The target was a DUF6941 family protein from Bacillus.

Target sequence: MKEPYVANFMLSDETREVVNQGRNRPDLLLVNPTSSIRVPFIPATPSFAVSVGILQINLEEENDIQIKLVSPNEKTVFDTGVVPLPRDLNSNKNIPLEGQGFNVNLNLQNVPCREEGTYVVDVYINGLKSNGFKFYVYSEER

Starting nanobody, numbered sequentially rather than by an antibody scheme: DVQLQASGGGSVQAGGSLRLSCVASQNISDFFWMGWYRQVPGSQRERVALIFGQLINYAGSVEGRFTISRDNAKNSIYLQMNNLKPEDSAVYYCRAKSLDDYWGQGTQVTVSS

The two are predicted to dock like this:
Amino acid sequence: MKEPYVANFMLSDETREVVNQGRNRPDLLLVNPTSSIRVPFIPATPSFAVSVGILQINLEEENDIQIKLVSPNEKTVFDTGVVPLPRDLNSNKNIPLEGQGFNVNLNLQNVPCREEGTYVVDVYINGLKSNGFKFYVYSEER
Amino acid sequence: DVQLQASGGGSVQAGGSLRLSCVASQNISDFFWMGWYRQVPGSQRERVALIFGQLINYAGSVEGRFTISRDNAKNSIYLQMNNLKPEDSAVYYCRAKSLDDYWGQGTQVTVSS
Repeated sequence: MKEPYVANFMLSDETREVVNQGRNRPDLLLVNPTSSIRVPFIPATPSFAVSVGILQINLEEENDIQIKLVSPNEKTVFDTGVVPLPRDLNSNKNIPLEGQGFNVNLNLQNVPCREEGTYVVDVYINGLKSNGFKFYVYSEER
Repeated sequence: DVQLQASGGGSVQAGGSLRLSCVASQNISDFFWMGWYRQVPGSQRERVALIFGQLINYAGSVEGRFTISRDNAKNSIYLQMNNLKPEDSAVYYCRAKSLDDYWGQGTQVTVSS
């Protein structure tokens, strides 16, 4: 059985929505995609966005997601908790499972970063942990 | 400190409609998600509806009758409740999740036969 997975992950300074005249849904813009966050000193409380693209998820069934941020010292910095996902009982049933998915964007404000180092974003889909997604936080003042 | 102020409850007859509002003291785009829960005395709070980014989830018992929405300019979420049934009677709570977990005070909805 094929399982849902994270198809893409992106860190950025922020996300913005832009009106799309050809669609009922706004376009999503990522401002300054990056893999590291530069702060003037530690401790700091940077703000940034996390974007996650999920594929191969059966939207006719009940699904849930949970997203955590883990510090270099393995402490949980934030946790969304388990969030139930919508069921799509009316969608096109001919879309293959491999093409069914969605994106989730979190704008994170004043995230407490008490250490320099590798931070890990853990994504759980239906209780199963995907690969951890790493980014780095470093200080200009050493 | 984050405050959530829920309002709009009241008494209606079965088949009626109500609209609940929840106003936050901060920019609601900064929450991971927001939602509505309800509680009947003697029971745990149960999820009614959630907004998580662009995703919306409803409890099965209210799907098709209730609509959750968001207005970022007013720092508010809403719950439009149509075709109300006596079993929808409860205290309704607004909830918001960020680094911390916030609950509003609740607003009573009473649906009579």

Every structure and outcome here comes from prediction, and no affinity was measured.

The Phe52→Leu/Lys97→Asn variant underperformed the starting design, the initial template, in silico. In CDR2, Phe52 had rested against a hydrophobic patch formed by target Ile65, Val83, Val104 and Leu106, which the smaller leucine only grazed. CDR3 position 97 stayed at the fringe of the interface. Looser packing may have contributed, but this pair could not separate the two effects.

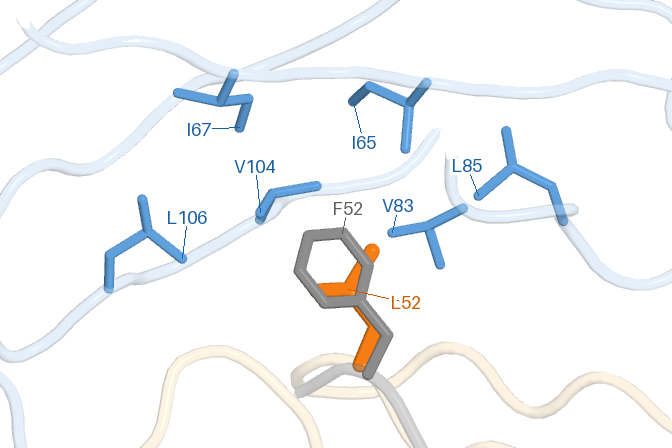
Phe52→Leu, with the old side chain gray, the new one orange and target residues, including Ile65, Val83 and Val104, blue. The close-ups each come from a single predicted structure, whose polar contacts are dashed; the text counts only contacts that most of the models share.

Phe32→His made the nanobody far less likely to bind, by the model. This CDR1 phenylalanine had touched target Phe78, Thr80, Leu106 and Leu108, whereas histidine kept only Phe78. A polar ring probably suited this greasy surface poorly, and new contacts from binder Phe52 and Gln54 did not compensate.

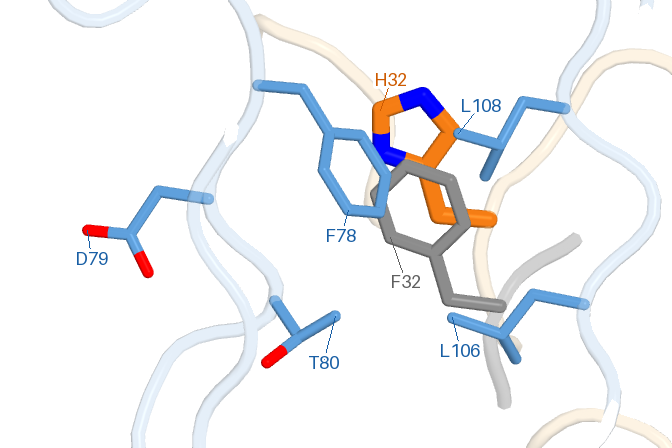
Phe32→His beside target Phe78, Thr80, Leu106 and Leu108.

With Asn57→Ser/Leu99→Phe, predicted performance was about unchanged, so neither mutation was kept. In CDR2, serine hydrogen-bonded to the backbone of target Pro84 instead of Leu85. In CDR3, phenylalanine reached beyond target Phe78 to Asn110, Val111 and Pro112. The mutations could have been individually neutral or could have offset each other.

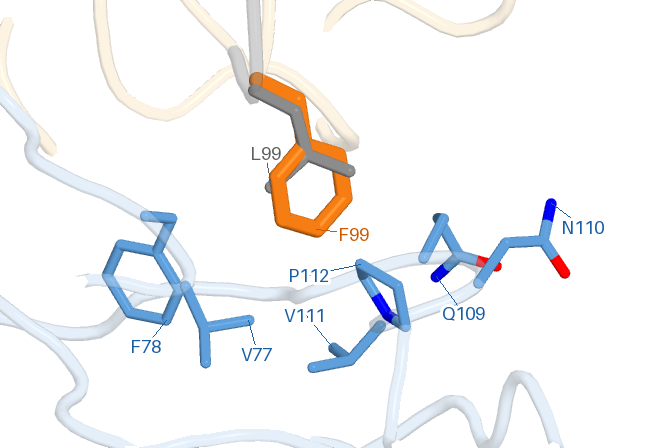
Leu99→Phe with target Phe78, Asn110, Val111 and Pro112.

On its own, Lys97→Asn underperformed in silico. Both side chains merely brushed target Asp79 and Thr80, so the contacts offered little explanation, although losing a positive charge near the aspartate might have mattered. This mutation could therefore have accounted for the earlier setback with Phe52→Leu.

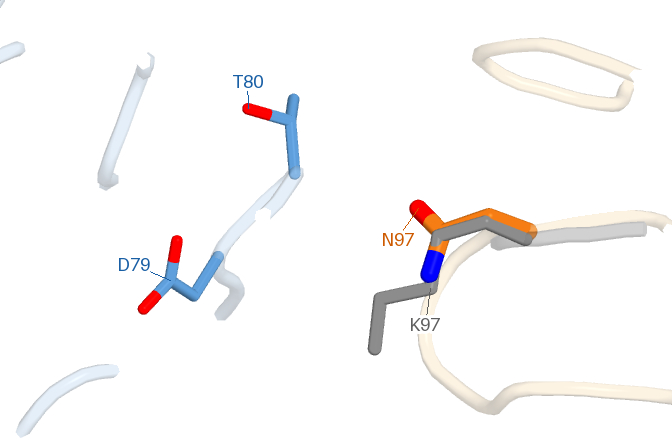
Lys97→Asn near target Asp79 and Thr80.

Leu50→Phe/Phe52→Tyr was much less likely to bind, by the model. In the template, CDR2 Leu50 lay against target Pro84, beside the patch covered by binder Phe52. The variant could not be placed reliably, so crowding or an awkwardly buried hydroxyl remained only guesses.

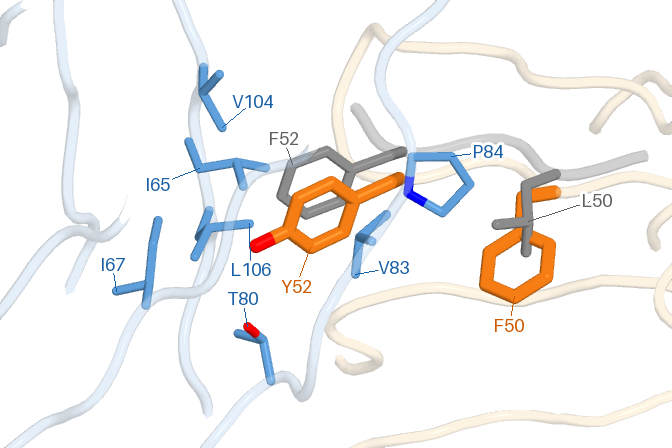
Leu50→Phe/Phe52→Tyr with target Ile65, Val83, Pro84 and Val104.

Gln54→Asn outperformed the template in silico and replaced it. The CDR2 glutamine had only skimmed target Glu17, Asn103 and Asn105. Asparagine hydrogen-bonded to the backbone of target Asn103 and Asn105, nestled against Val104 and Asn105, and made a main-chain hydrogen bond with Asn105. Being one methylene shorter probably let its amide meet this strand while the two backbones paired. Binder Phe52 and Leu99 also picked up target Thr80 and Pro112, respectively.

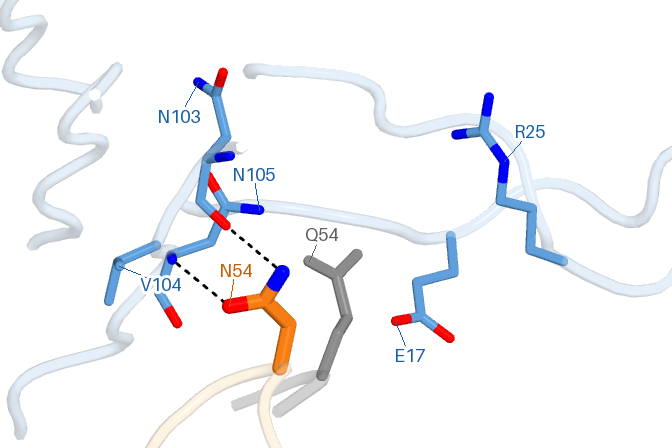
Gln54→Asn alongside target Asn103, Val104 and Asn105.

Leu50→Ile made no real difference in silico and was not carried forward. Either isomer leaned on target Pro84, suggesting that this contact tolerated a shift in branching.

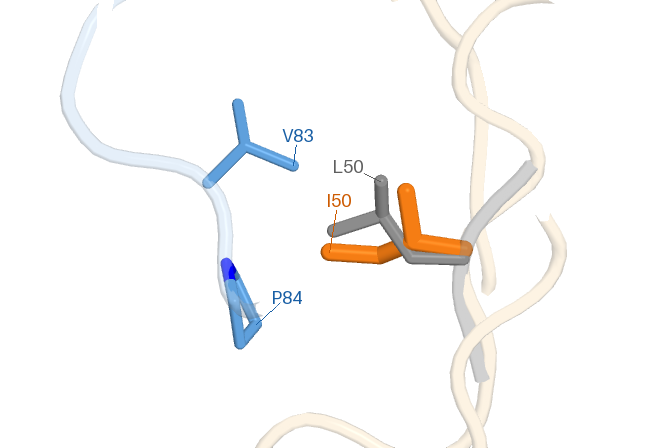
Leu50→Ile next to target Val83 and Pro84.

The Ile56→Thr/Leu99→Val variant was about as likely to bind as the template, by the model, and was set aside. CDR2 position 56 hardly reached target Pro86 in either form. Valine gave up leucine's contacts with target Phe78 and Pro112, hinting that these had contributed little.

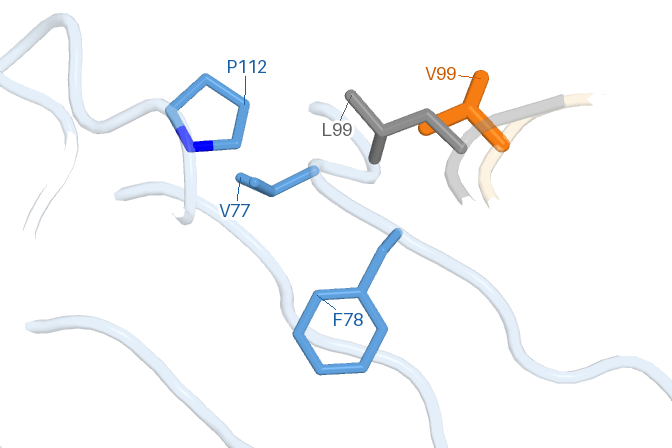
Leu99→Val with target Val77, Phe78 and Pro112.

Phe32→Ile/Leu99→Phe outperformed in silico, and both mutations joined Asn54 in the template. Isoleucine let go of target Thr80 but kept nonpolar contact with Phe78 and Leu108. The ring at binder position 99 added target Asn110 and Val111 to Phe78 and Pro112. That broader coverage may have helped, but neither mutation was isolated, and Leu99→Phe had brought no gain alongside Asn57→Ser.

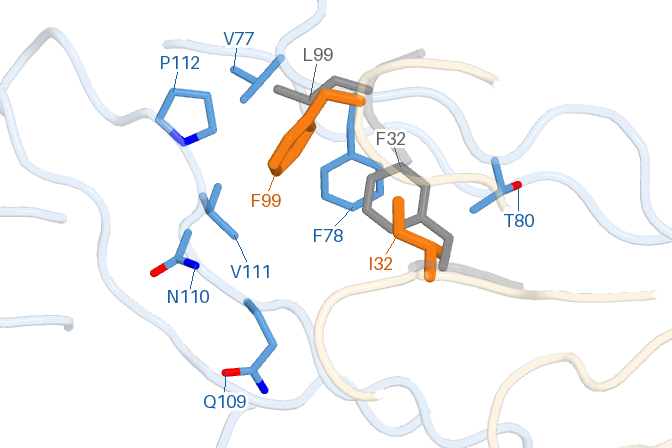
Phe32→Ile/Leu99→Phe with target Phe78, Thr80, Asn110, Val111 and Pro112.

By the model, Phe52→Leu/Phe99→Trp was far less likely to bind. Tryptophan retained phenylalanine's partners and added a hydrogen bond to the backbone of target Asn110. Leucine, however, lost target Ile65, Thr80 and Val104, while binder Leu50 came away from target Pro84. An underfilled hydrophobic patch seemed the likelier cause, though a cost from the bulky tryptophan could not be excluded.

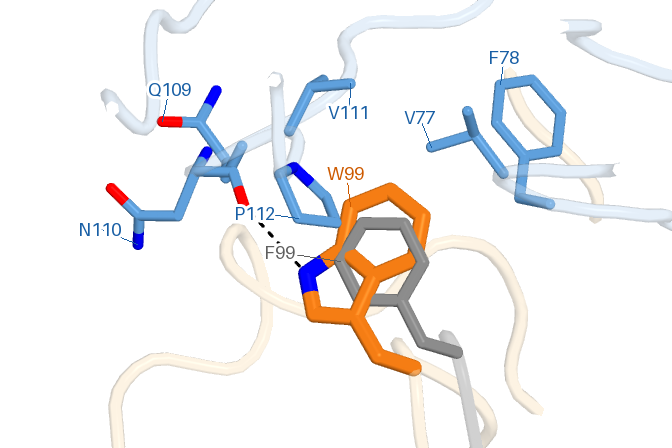
Phe99→Trp beside target Phe78, Asn110, Val111 and Pro112.

Asn54→Leu/Phe99→Lys underperformed heavily in silico. Leucine, which has no side-chain amide, touched target Glu17 and made none of the hydrogen bonds to Asn103 and Asn105. Lysine found no stable partner where the ring had covered a largely nonpolar surface. Either loss could have driven the result, which a new contact between binder Ile32 and target Thr80 did not rescue.

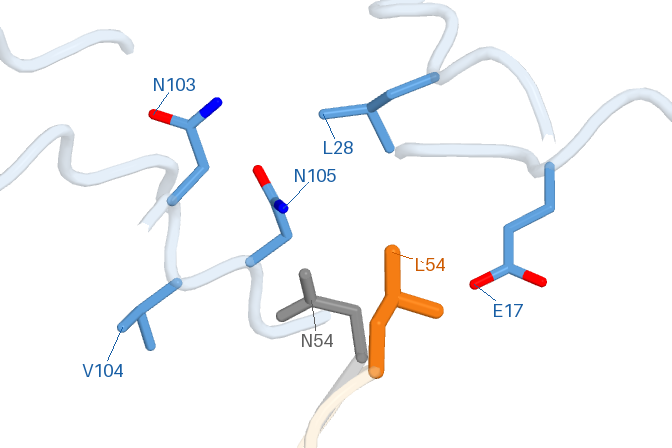
Asn54→Leu with target Glu17, Asn103, Val104 and Asn105.

With Ile32→Thr/Phe99→Ser, the nanobody was less likely to bind, by the model. Threonine held on to target Phe78 and traded Leu108 for Leu106, while serine retained only a glancing contact with Phe78. Together, these small polar residues probably buried less of the hydrophobic surface around that target ring.

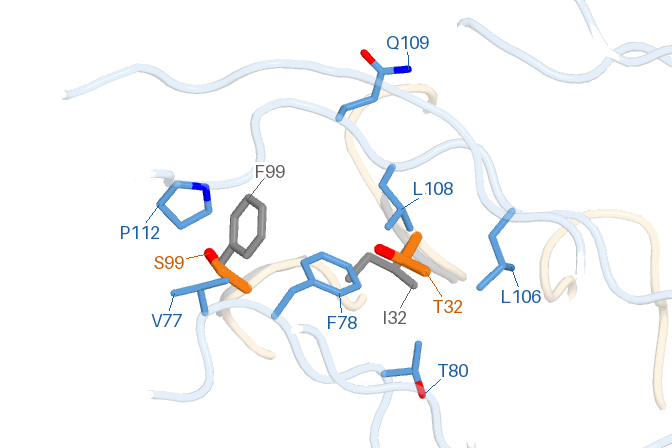
Ile32→Thr/Phe99→Ser near target Phe78, Leu106, Leu108 and Pro112.

The single mutation Asn57→Lys underperformed the template in silico. Lysine preserved the contact with target Pro84 and the hydrogen bond to the Leu85 backbone, and it added a salt bridge to target Glu62. The contacts did not explain the decline, although desolvating and ordering a long charged side chain can cost more than a salt bridge returns.

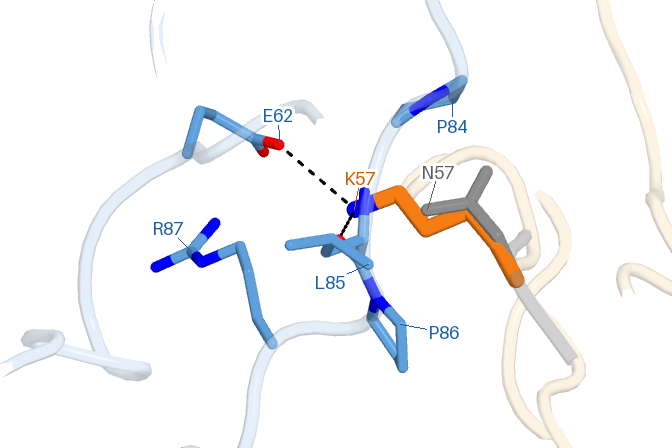
Asn57→Lys with target Glu62, Pro84 and Leu85.

Ile56→Val came out roughly level in silico, leaving the template as it was. Both residues scarcely met target Pro86, consistent with a peripheral position where one methyl group mattered little.

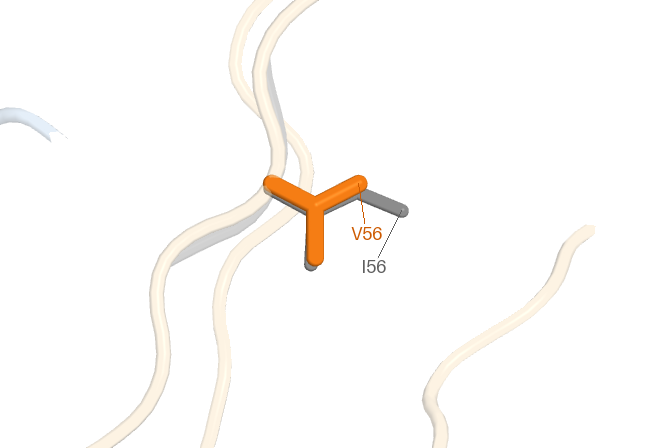
Ile56→Val, with no target residue close enough to be drawn.

The model rated Ser29→Gln/Asn57→Arg less likely to bind. CDR1 position 29 remained marginal, near target Gln109, which binder Asp30 now contacted. Like lysine, arginine kept the hydrogen bond to target Leu85 and paired with Glu62, but it also sat close to target Arg87. Charge repulsion may have contributed, though the arginine was not tested alone.

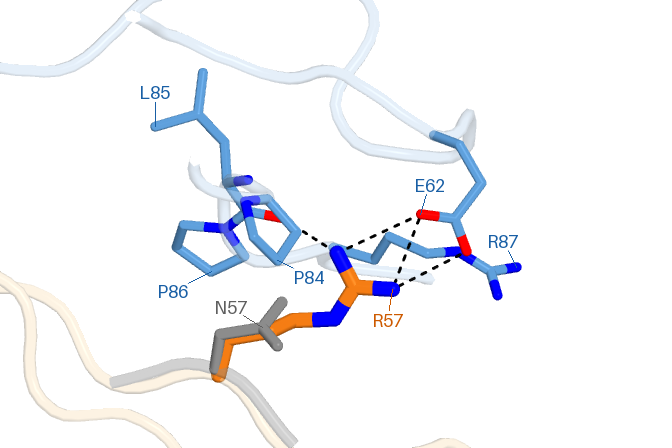
Asn57→Arg among target Glu62, Pro84, Leu85 and Arg87.

Asn54→Arg underperformed by a wide margin in silico. Arginine formed a salt bridge with target Glu17 but approached the positive Arg25 and abandoned the hydrogen bonds to Asn103 and Asn105. Binder Phe52 also lost target Ile65. Taken with glutamine and leucine at this position, the result suggested that fitting the target strand mattered more than reaching Glu17.

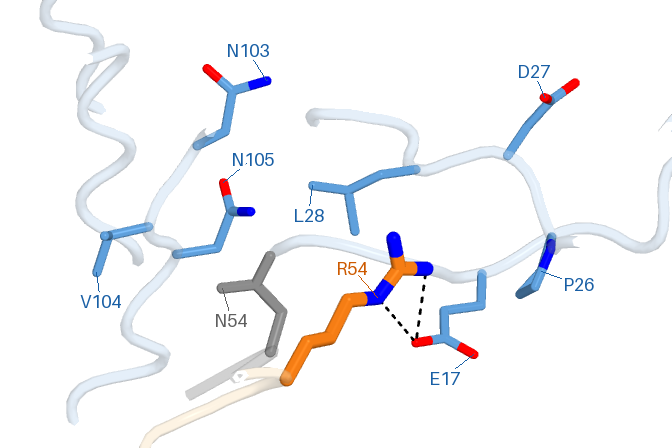
Asn54→Arg with target Glu17, Asn103, Val104 and Asn105.

Leu50→Phe/Phe52→Ile left the design much less likely to bind, by the model. The new ring touched target Val83 as well as Pro84, but isoleucine fell short of Ile65 and Val104, and binder Asn54 also slipped off target Val104. An aromatic at position 50 apparently could not stand in for one at 52.

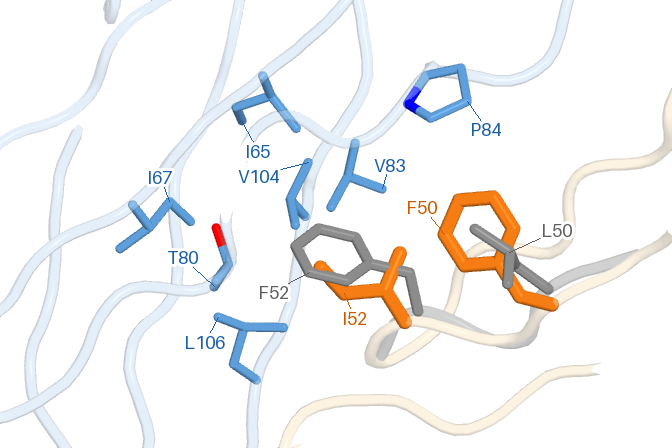
Leu50→Phe/Phe52→Ile beside target Ile65, Val83, Pro84 and Leu106.

In silico, Phe52→Met/Asn54→Val greatly underperformed the template. It removed both the ring that covered the hydrophobic patch and the amide that bonded to the target's backbone. No trustworthy arrangement of the complex emerged, so there were no new contacts to interpret, and neither mutation could be singled out.

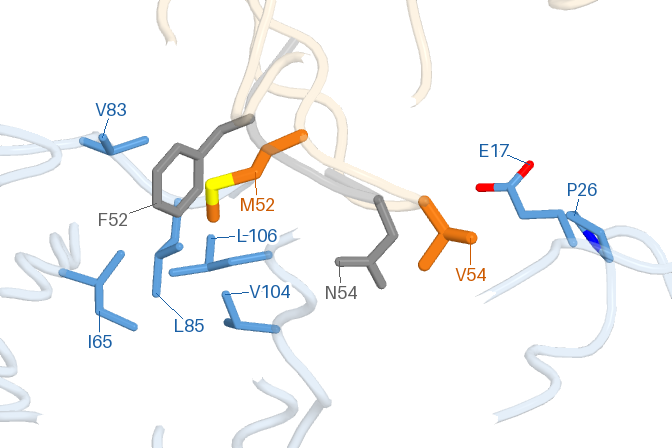
Phe52→Met/Asn54→Val with target Glu17, Ile65, Val83 and Val104.

The best design overall carried Phe32→Ile/Gln54→Asn/Leu99→Phe. By the model, it was far more likely to bind than the starting nanobody, and its interface was predicted with confidence.

Its sequence: DVQLQASGGGSVQAGGSLRLSCVASQNISDFIWMGWYRQVPGSQRERVALIFGNLINYAGSVEGRFTISRDNAKNSIYLQMNNLKPEDSAVYYCRAKSFDDYWGQGTQVTVSS

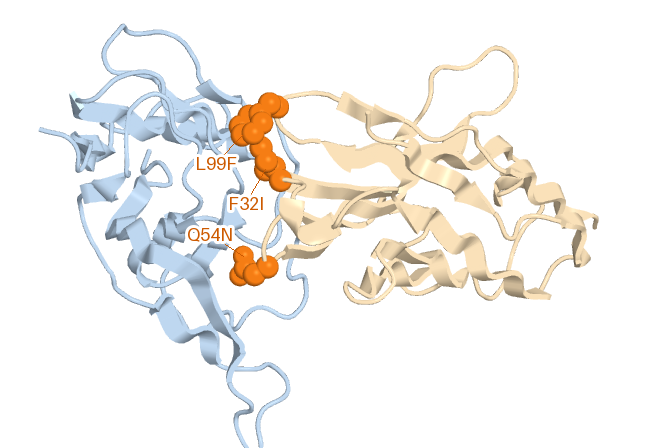
The whole complex, with the target pale blue, the binder pale orange and the mutated side chains of Ile32, Asn54 and Phe99 as orange spheres.

For this target, the predictions favored hydrophobic coverage combined with hydrogen bonds to backbone. In the binder's CDR2, that meant phenylalanine at 52 over target Ile65, Val83, Val104 and Leu106, asparagine at 54 along the target's Asn103–Asn105 strand, and a short, neutral polar residue at 57 beside target Pro84 and Leu85. Around target Phe78, they favored a nonpolar residue at binder position 32, with Ile32 and Phe99 the best pairing tried.

Binder Trp33, Leu55 and framework Arg47 also contacted the target but were never varied. Position 50 accepted leucine or isoleucine, 56 was tolerant, and 97 did better as lysine than as asparagine. The predictions disfavored histidine at 32, long positive side chains at 54 or 57 even when they formed salt bridges, and every variant that replaced Phe52, although each of those carried a second mutation.